# Tuning a minibinder against a transposase zinc-ribbon protein

The target is a transposase zinc-ribbon domain-containing protein from Coprobacillaceae.

Target sequence: MNKNNYSLYRLMNIYMNDSLAGIRFFYNIKWPQGFVCEECGSSHYIYDEDNRCFICAHCGHKEDLLAHTVFSECLDNPNSLVLGLYLCLTSKRRVTQKELAQLVTIPTKSAAILIKNTEMIDECNIQEDIIKKMFEVTENPLLKNVSYSNKNESNRAIIPTKAG

Starting minibinder: MSEEEIDEALEDIAEQIFDSLEDGEIEEIAEKNKDRLIELKKEMSKDDLKKILYFMSFFELDENGEEQEDYIEAVEEFLDLVDEIL

Here is the predicted structure of the unmutated complex.
Amino acid sequence: MNKNNYSLYRLMNIYMNDSLAGIRFFYNIKWPQGFVCEECGSSHYIYDEDNRCFICAHCGHKEDLLAHTVFSECLDNPNSLVLGLYLCLTSKRRVTQKELAQLVTIPTKSAAILIKNTEMIDECNIQEDIIKKMFEVTENPLLKNVSYSNKNESNRAIIPTKAG
Amino acid sequence: MSEEEIDEALEDIAEQIFDSLEDGEIEEIAEKNKDRLIELKKEMSKDDLKKILYFMSFFELDENGEEQEDYIEAVEEFLDLVDEIL
């Protein structure tokens, strides 16, 4: 099997050894220009790792990391979800819900969500960009009470968000 | 070992396990790779090594996907031997 663009060992090493890696991945996709409170618009936050939520430092509103995304019902460790995404995007054959759930240790409901939402990603450029972002997560820690500003205005959310 | 060397070593082990389904013995594959497993153990815990090998073995199944149970059983047997070696 030829995976010469990206090392599987390197990916697994990141997501098995850095508890924040998956959080950074989804943060960068959900807020490519930095956190924005859905209630008041403030960019200041405190991250509550135990509850996987962002707490607005201005108004106190709490937003789950995956809220308003297609993964909002996935209560799993974000690292496991990234590994599951990688399998779905790169496997030469279709991965079943049972296989995915077993391999990355997530409920079959979450595996079904991963499979459904990756089937709609047919373009190599989009797949490669998502995978590249999986490896880019090691560069910036989440910081409490600090506005995270991203000058890259052309970044698009690659994983669809749900309306409402 | 570099990440590329680690990746190549793990992929090669997974390929050897898959190839053994024809005529091979898993114990021979484990012995053949004993020094390599010892080197990999310097880079990661035994549990992580086993998990990565299990995960990586899924990618050795080709687009036909026909030998899954036999291959997974062989991988599990190899991982039991890793416990004995390391």

Every structure and outcome below is a computational prediction about the interface, not a laboratory measurement.

## Helix 4, helix 3 and helix 1

The first round makes Q68R in binder helix 4, where Q68 rests against target R93. The Q68R variant is predicted to bind about as well as the starting design, which is kept. The arginine finds no lasting partner, perhaps because R93 repels it, and the contact it gives up seems to matter little.

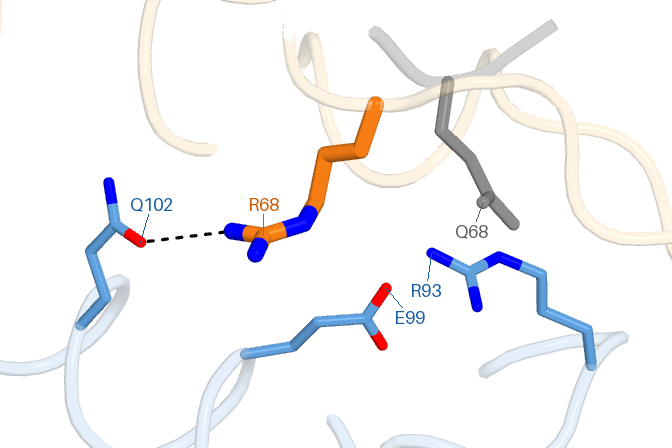
Q68R beside target R93, E99 and Q102, with the old side chain gray, the new one orange and target residues blue. In every panel, a dashed line is a polar contact in that particular model; the text goes by what most predictions agree on, which may be fewer bonds.

Round 2 pairs D48N with F58N in binder helix 3. D48 lies against target M16, and F58 against target R93, E99 and L103. The predicted effect is weaker binding, so neither mutation stays. N48 still reaches M16, but N58 only grazes R93 and E99, and several neighboring contacts shift. Losing the aromatic ring is a plausible cause, though the pair cannot be separated.

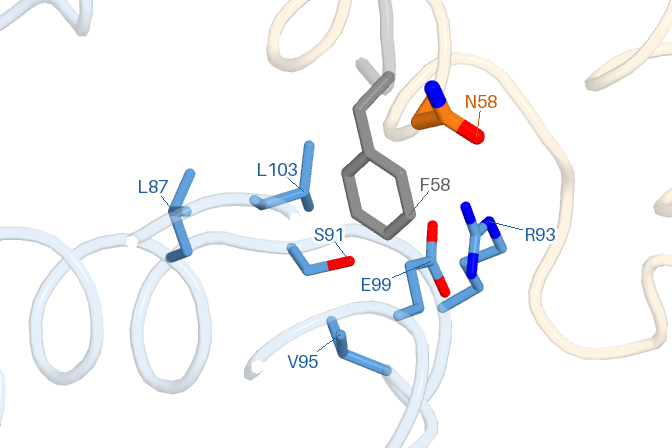
F58N with target L87, S91, R93, V95, E99 and L103.

Round 3 tries L10D in binder helix 1, where the leucine just brushes target Y9. Computationally, this binder compares very unfavorably with the best design so far and is dropped. It cannot be placed reliably on the target. The leucine may help hold the binder's own helices together, a job for which a charged aspartate is poorly suited.

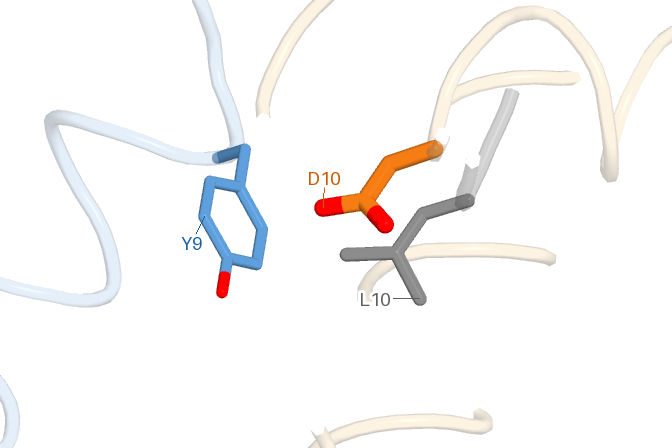
L10D near target Y9.

Round 4 makes E15S farther along that helix, where the glutamate has no consistent contact with the target. The variant's modelled interface binds much as before, and E15 stays. Serine makes no lasting contact either, which probably explains the indifference.

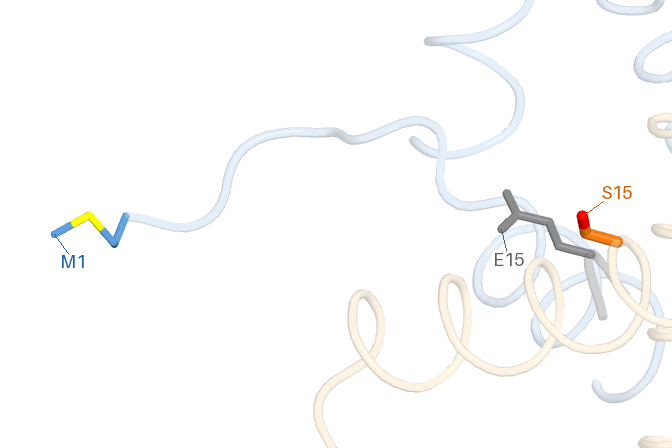
E15S near target M1.

## The loop leading into helix 4

Round 5 introduces L61I at a binder loop residue that leans on target R93. The mutation leaves predicted binding about where it was and is not adopted. Isoleucine also meets R93, suggesting that either hydrophobic shape serves here.

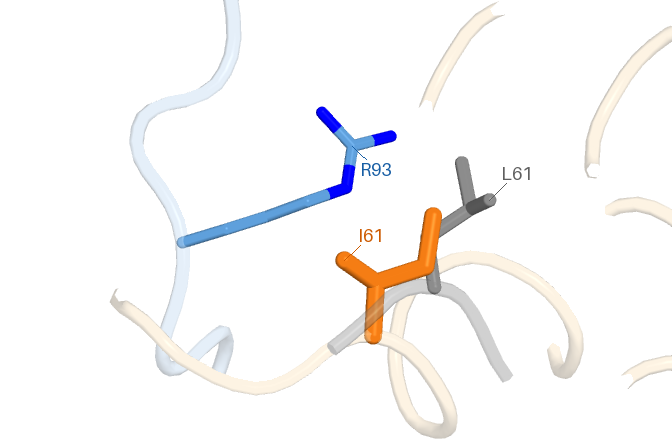
L61I beside target R93.

Round 6 places G65P near the start of binder helix 4, where glycine has no steady target partner. In the computation, this binder compares favorably with the best design so far and replaces it. Proline has no steady partner either, so direct contacts do not explain the gain. Its ring restricts the backbone and often suits a helix's first turn, so it may steady this part of the binder.

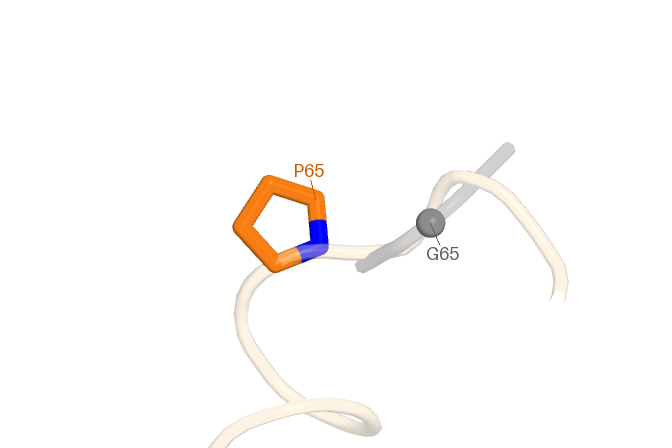
G65P, with the old binder laid onto the new pose and no target residue close enough to draw.

Round 7 adds E63W to the G65P design, in which this loop glutamate only skims target R93. The variant is predicted to bind far worse and is discarded. Tryptophan settles against R93, while binder I52 loses target M16. The bulky ring may disturb the loop or the way the binder sits; a closer local contact need not improve the whole interface.

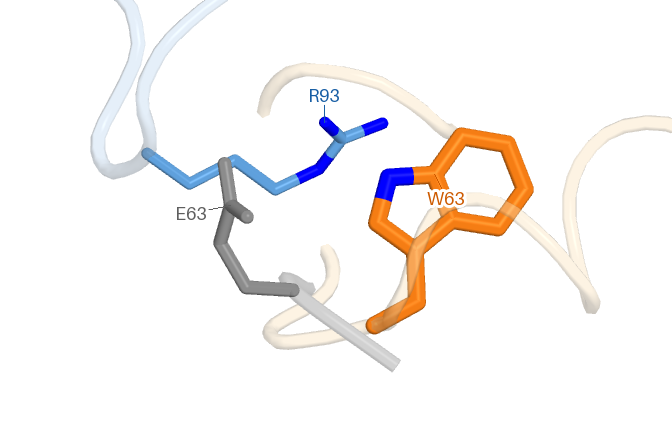
E63W beside target R93, with the old binder laid onto the new pose.

## Helix 3 and its neighbors

Round 8 makes D48M. The binder's aspartate touches target M16 and hydrogen-bonds to target N17. The mutation strengthens predicted binding and joins G65P in the best design so far. Methionine gives up that hydrogen bond but lies across target Y9, M12 and M16. Binder K51 gains contact with target M12 and a hydrogen bond to the backbone of target L103, and the backbone of binder E43 bonds to Y9, although binder I52 loses M16. A long, flexible, nonpolar side chain probably suits this aromatic and methionine-rich surface better than a short, charged one.

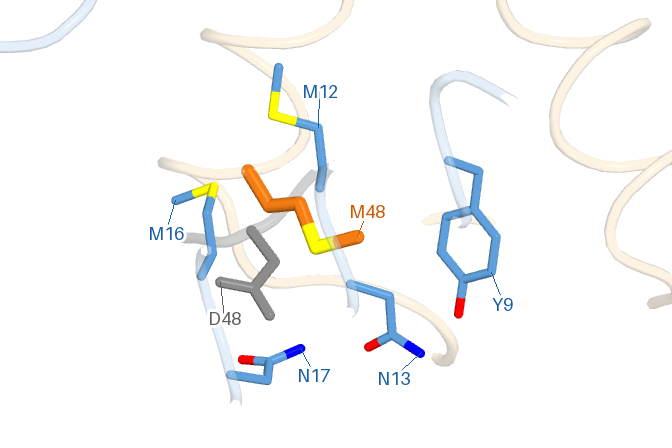
D48M with target Y9, M12, N13, M16 and N17.

Round 9 tries Q68M, replacing the binder glutamine that sits against target R93. Computed binding is comparable to that of the best design so far, so Q68 remains. Methionine touches target E99 instead, apparently trading one peripheral contact for another of similar value.

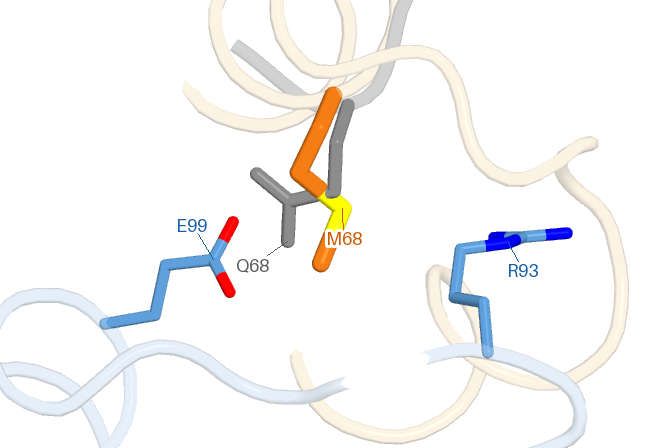
Q68M beside target R93 and E99.

Round 10 makes S57G in binder helix 3, where serine does not consistently engage the target. The variant's interface is expected to bind about the same, and serine is retained. Glycine adds no contact, binder F58 loses its backbone hydrogen bond with target K92, and binder F59 leaves target S91. These contacts seem to have some slack.

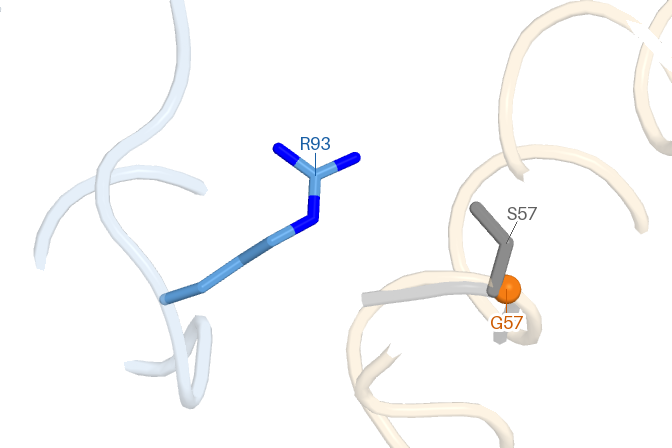
S57G near target R93.

Round 11 combines E3L and K51Q. Binder E3 touches target Y9 and R10, while K51 lies along target M12 and M16 and bonds to the L103 backbone. Together they leave predicted binding essentially unchanged, and neither is kept. L3 adds target S7 to the old contacts, Q51 reproduces those of lysine, and binder D7 loses its bond to the Y9 backbone. Position 51 may need reach and a hydrogen-bond donor more than a charge.

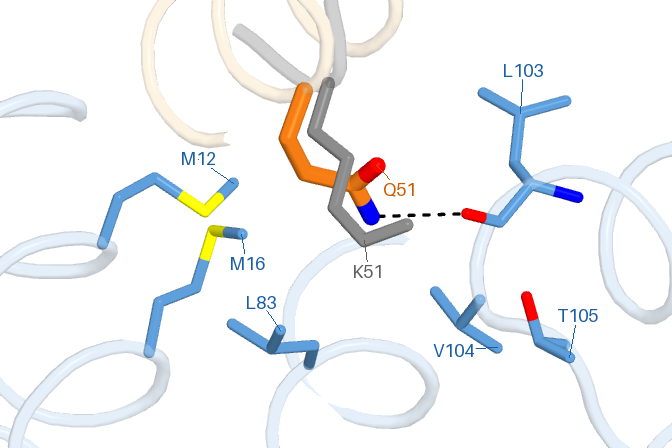
K51Q with target M12, M16, L83, L103, V104 and T105.

Round 12 introduces D47Y and Q68Y. Binder D47 makes glancing contact with target M16, and Q68 rests on target R93. In the model, this binder is on a par with the best design so far, which stands. Y47 sits against M16, Y68 meets target E99, and binder E69 gains a salt bridge with target K98. The additions may be too exposed to solvent to contribute much.

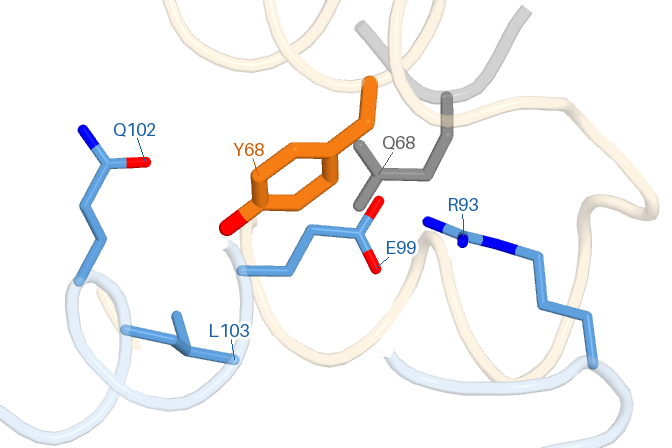
Q68Y with target R93, E99, Q102 and L103.

## Around target L8, Y9 and L87

Round 13 makes D7W and E43W. Binder D7 touches target S7 and hydrogen-bonds to both S7 and the Y9 backbone, while binder E43 bonds to Y9 through its own backbone. The variant is predicted to bind far worse, and both mutations are dropped. Those bonds disappear: W7 lies against target N5 and L8, and W43 scarcely reaches Y9. Binder I52 and M56 also lose L8. Aspartate is well suited to accepting hydrogen bonds from exposed backbone amides at the start of a helix, so its loss may matter, but either tryptophan could be responsible.

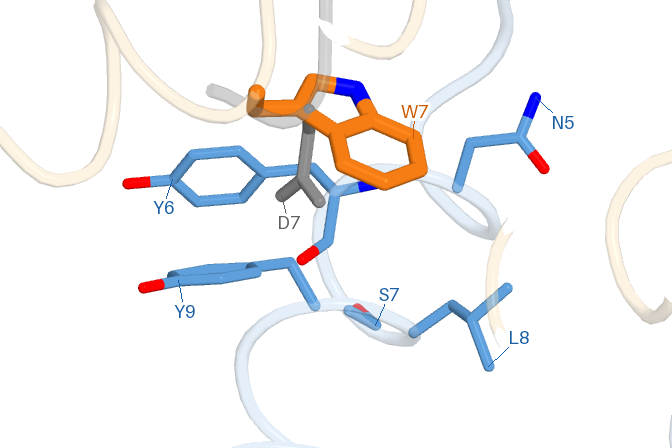
D7W with target N5, Y6, S7, L8 and Y9.

Round 14 tries F58Y. The binder's phenylalanine nestles among target L87, S91, R93, V95, E99 and L103, with a backbone-to-backbone hydrogen bond to K92. The mutation has little effect on predicted binding, so F58 stays. Tyrosine preserves all of this and adds a hydrogen bond to E99, which may only repay the cost of taking its hydroxyl out of water.

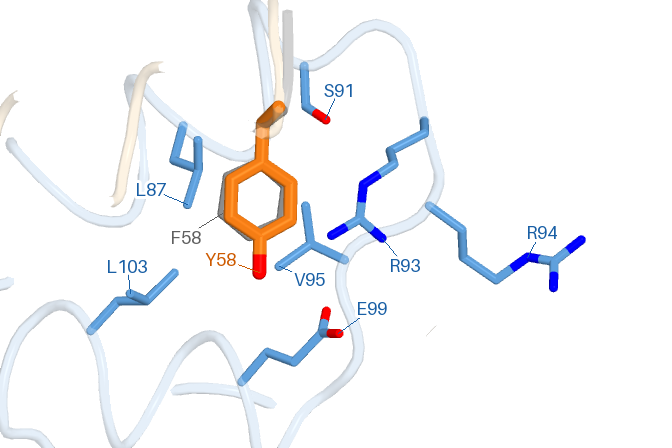
F58Y with target L87, S91, R93, R94, V95, E99 and L103.

Round 15 makes F59A next door, removing a ring that touches target T90 and S91. Computationally, the binder roughly matches the best design so far, and the mutation is set aside. Alanine merely brushes target K92. The ring apparently earns little against these small polar residues.

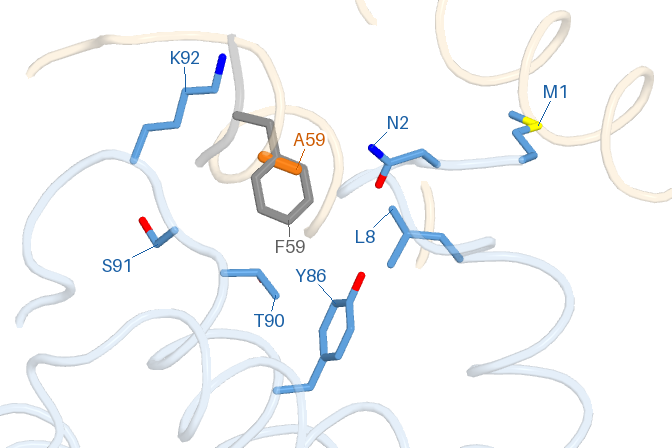
F59A with target M1, N2, L8, Y86, T90, S91 and K92.

Round 16 tests S57Q, again at the binder serine that lacks a steady target contact. The variant's predicted interface binds about as before, so S57 remains. Glutamine reaches far enough to hydrogen-bond to target R93, but water probably competes well for such a bond.

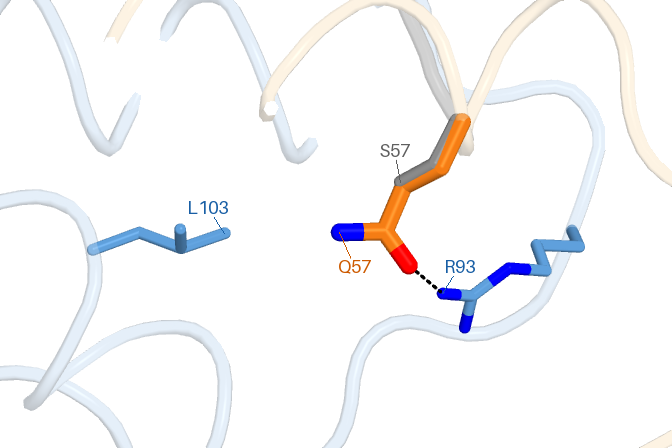
S57Q near target R93 and L103.

Round 17 makes F55L in binder helix 3, where the ring is surrounded by target L8, M12, L83, Y86, L87 and V104. The mutation greatly weakens predicted binding and is discarded. Leucine keeps L8 and M12 and picks up target L103, but loses the rest. Binder M48 and K51 also lose target M16, and binder D7 loses its bond to the target Y9 backbone. Being hydrophobic appears insufficient here: the ring's size and shape probably fill the pocket and seat the surrounding interface.

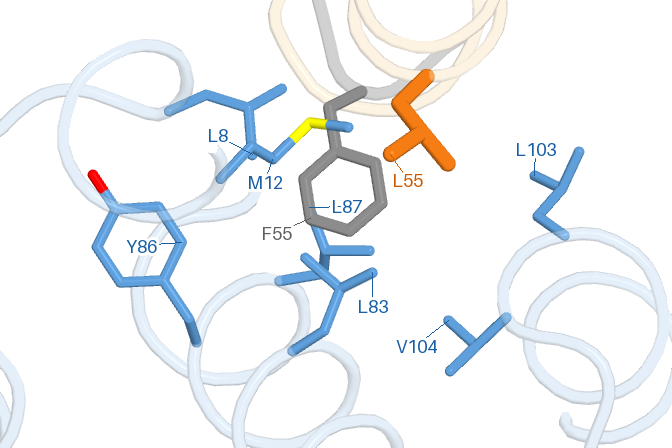
F55L with target L8, M12, L83, Y86, L87, L103 and V104.

Round 18 pairs M56I with D70K. Binder M56 rests on target L8, while D70, in helix 4, has no regular target contact. Computed binding compares favorably with the best design so far, and both mutations are kept. I56 only grazes L8, K70 finds no steady partner, and binder Q68 loses target R93, so the contacts do not explain the gain. Internal packing or charge balance may improve, but neither mutation can be credited alone.

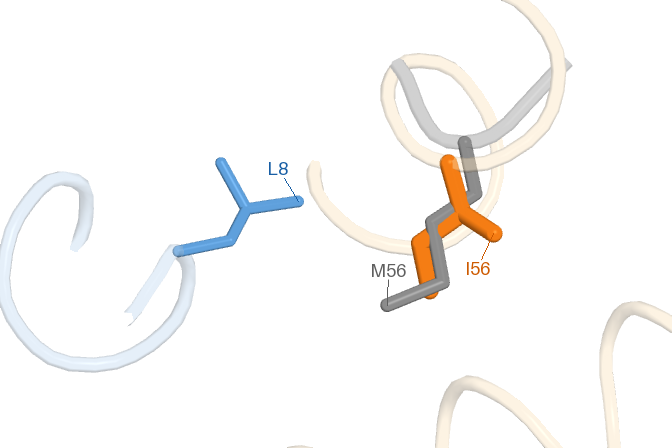
M56I beside target L8.

## The whole interface

The best design overall carries D48M, M56I, G65P and D70K. It is predicted to bind far better than the starting design, and its interface is modelled with confidence.

Final sequence: MSEEEIDEALEDIAEQIFDSLEDGEIEEIAEKNKDRLIELKKEMSKDMLKKILYFISFFELDENPEEQEKYIEAVEEFLDLVDEIL

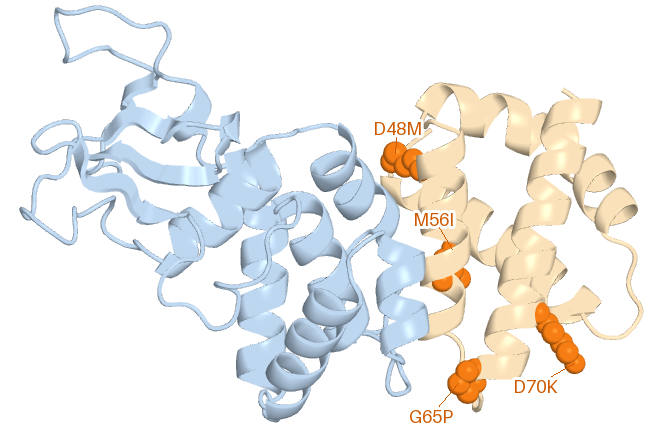
The final complex, with the target pale blue, the binder pale orange and side chains that differ from the start as orange spheres.

The predictions favor a binder whose helix 3 presents a well-fitted hydrophobic face. That means phenylalanine at position 55 for the pocket lined by target L8, M12, L83, Y86, L87 and V104, and a long nonpolar side chain such as methionine at 48 for target Y9, M12 and M16. Position 58 probably needs an aromatic ring, with phenylalanine and tyrosine serving about equally. Binder I52 extends this face over target L8, Y9 and M12.

Around that center, the favored designs keep polar links: binder D7 to target S7 and the backbone just beyond it, the binder E43 backbone to target Y9, and a donor at binder position 51 to the target L103 backbone. Positions with little direct contact matter too, with leucine favored at binder position 10, proline at 65, and I56 and K70 supported only as a pair.

Binder positions 15, 57, 59, 61 and 68 tolerate the mutations tried, and extra hydrogen bonds to target R93 or E99 bring no clear predicted gain. The predictions argue against shrinking binder F55, putting aspartate at 10 or tryptophan at 63, and combining D48N with F58N or D7W with E43W.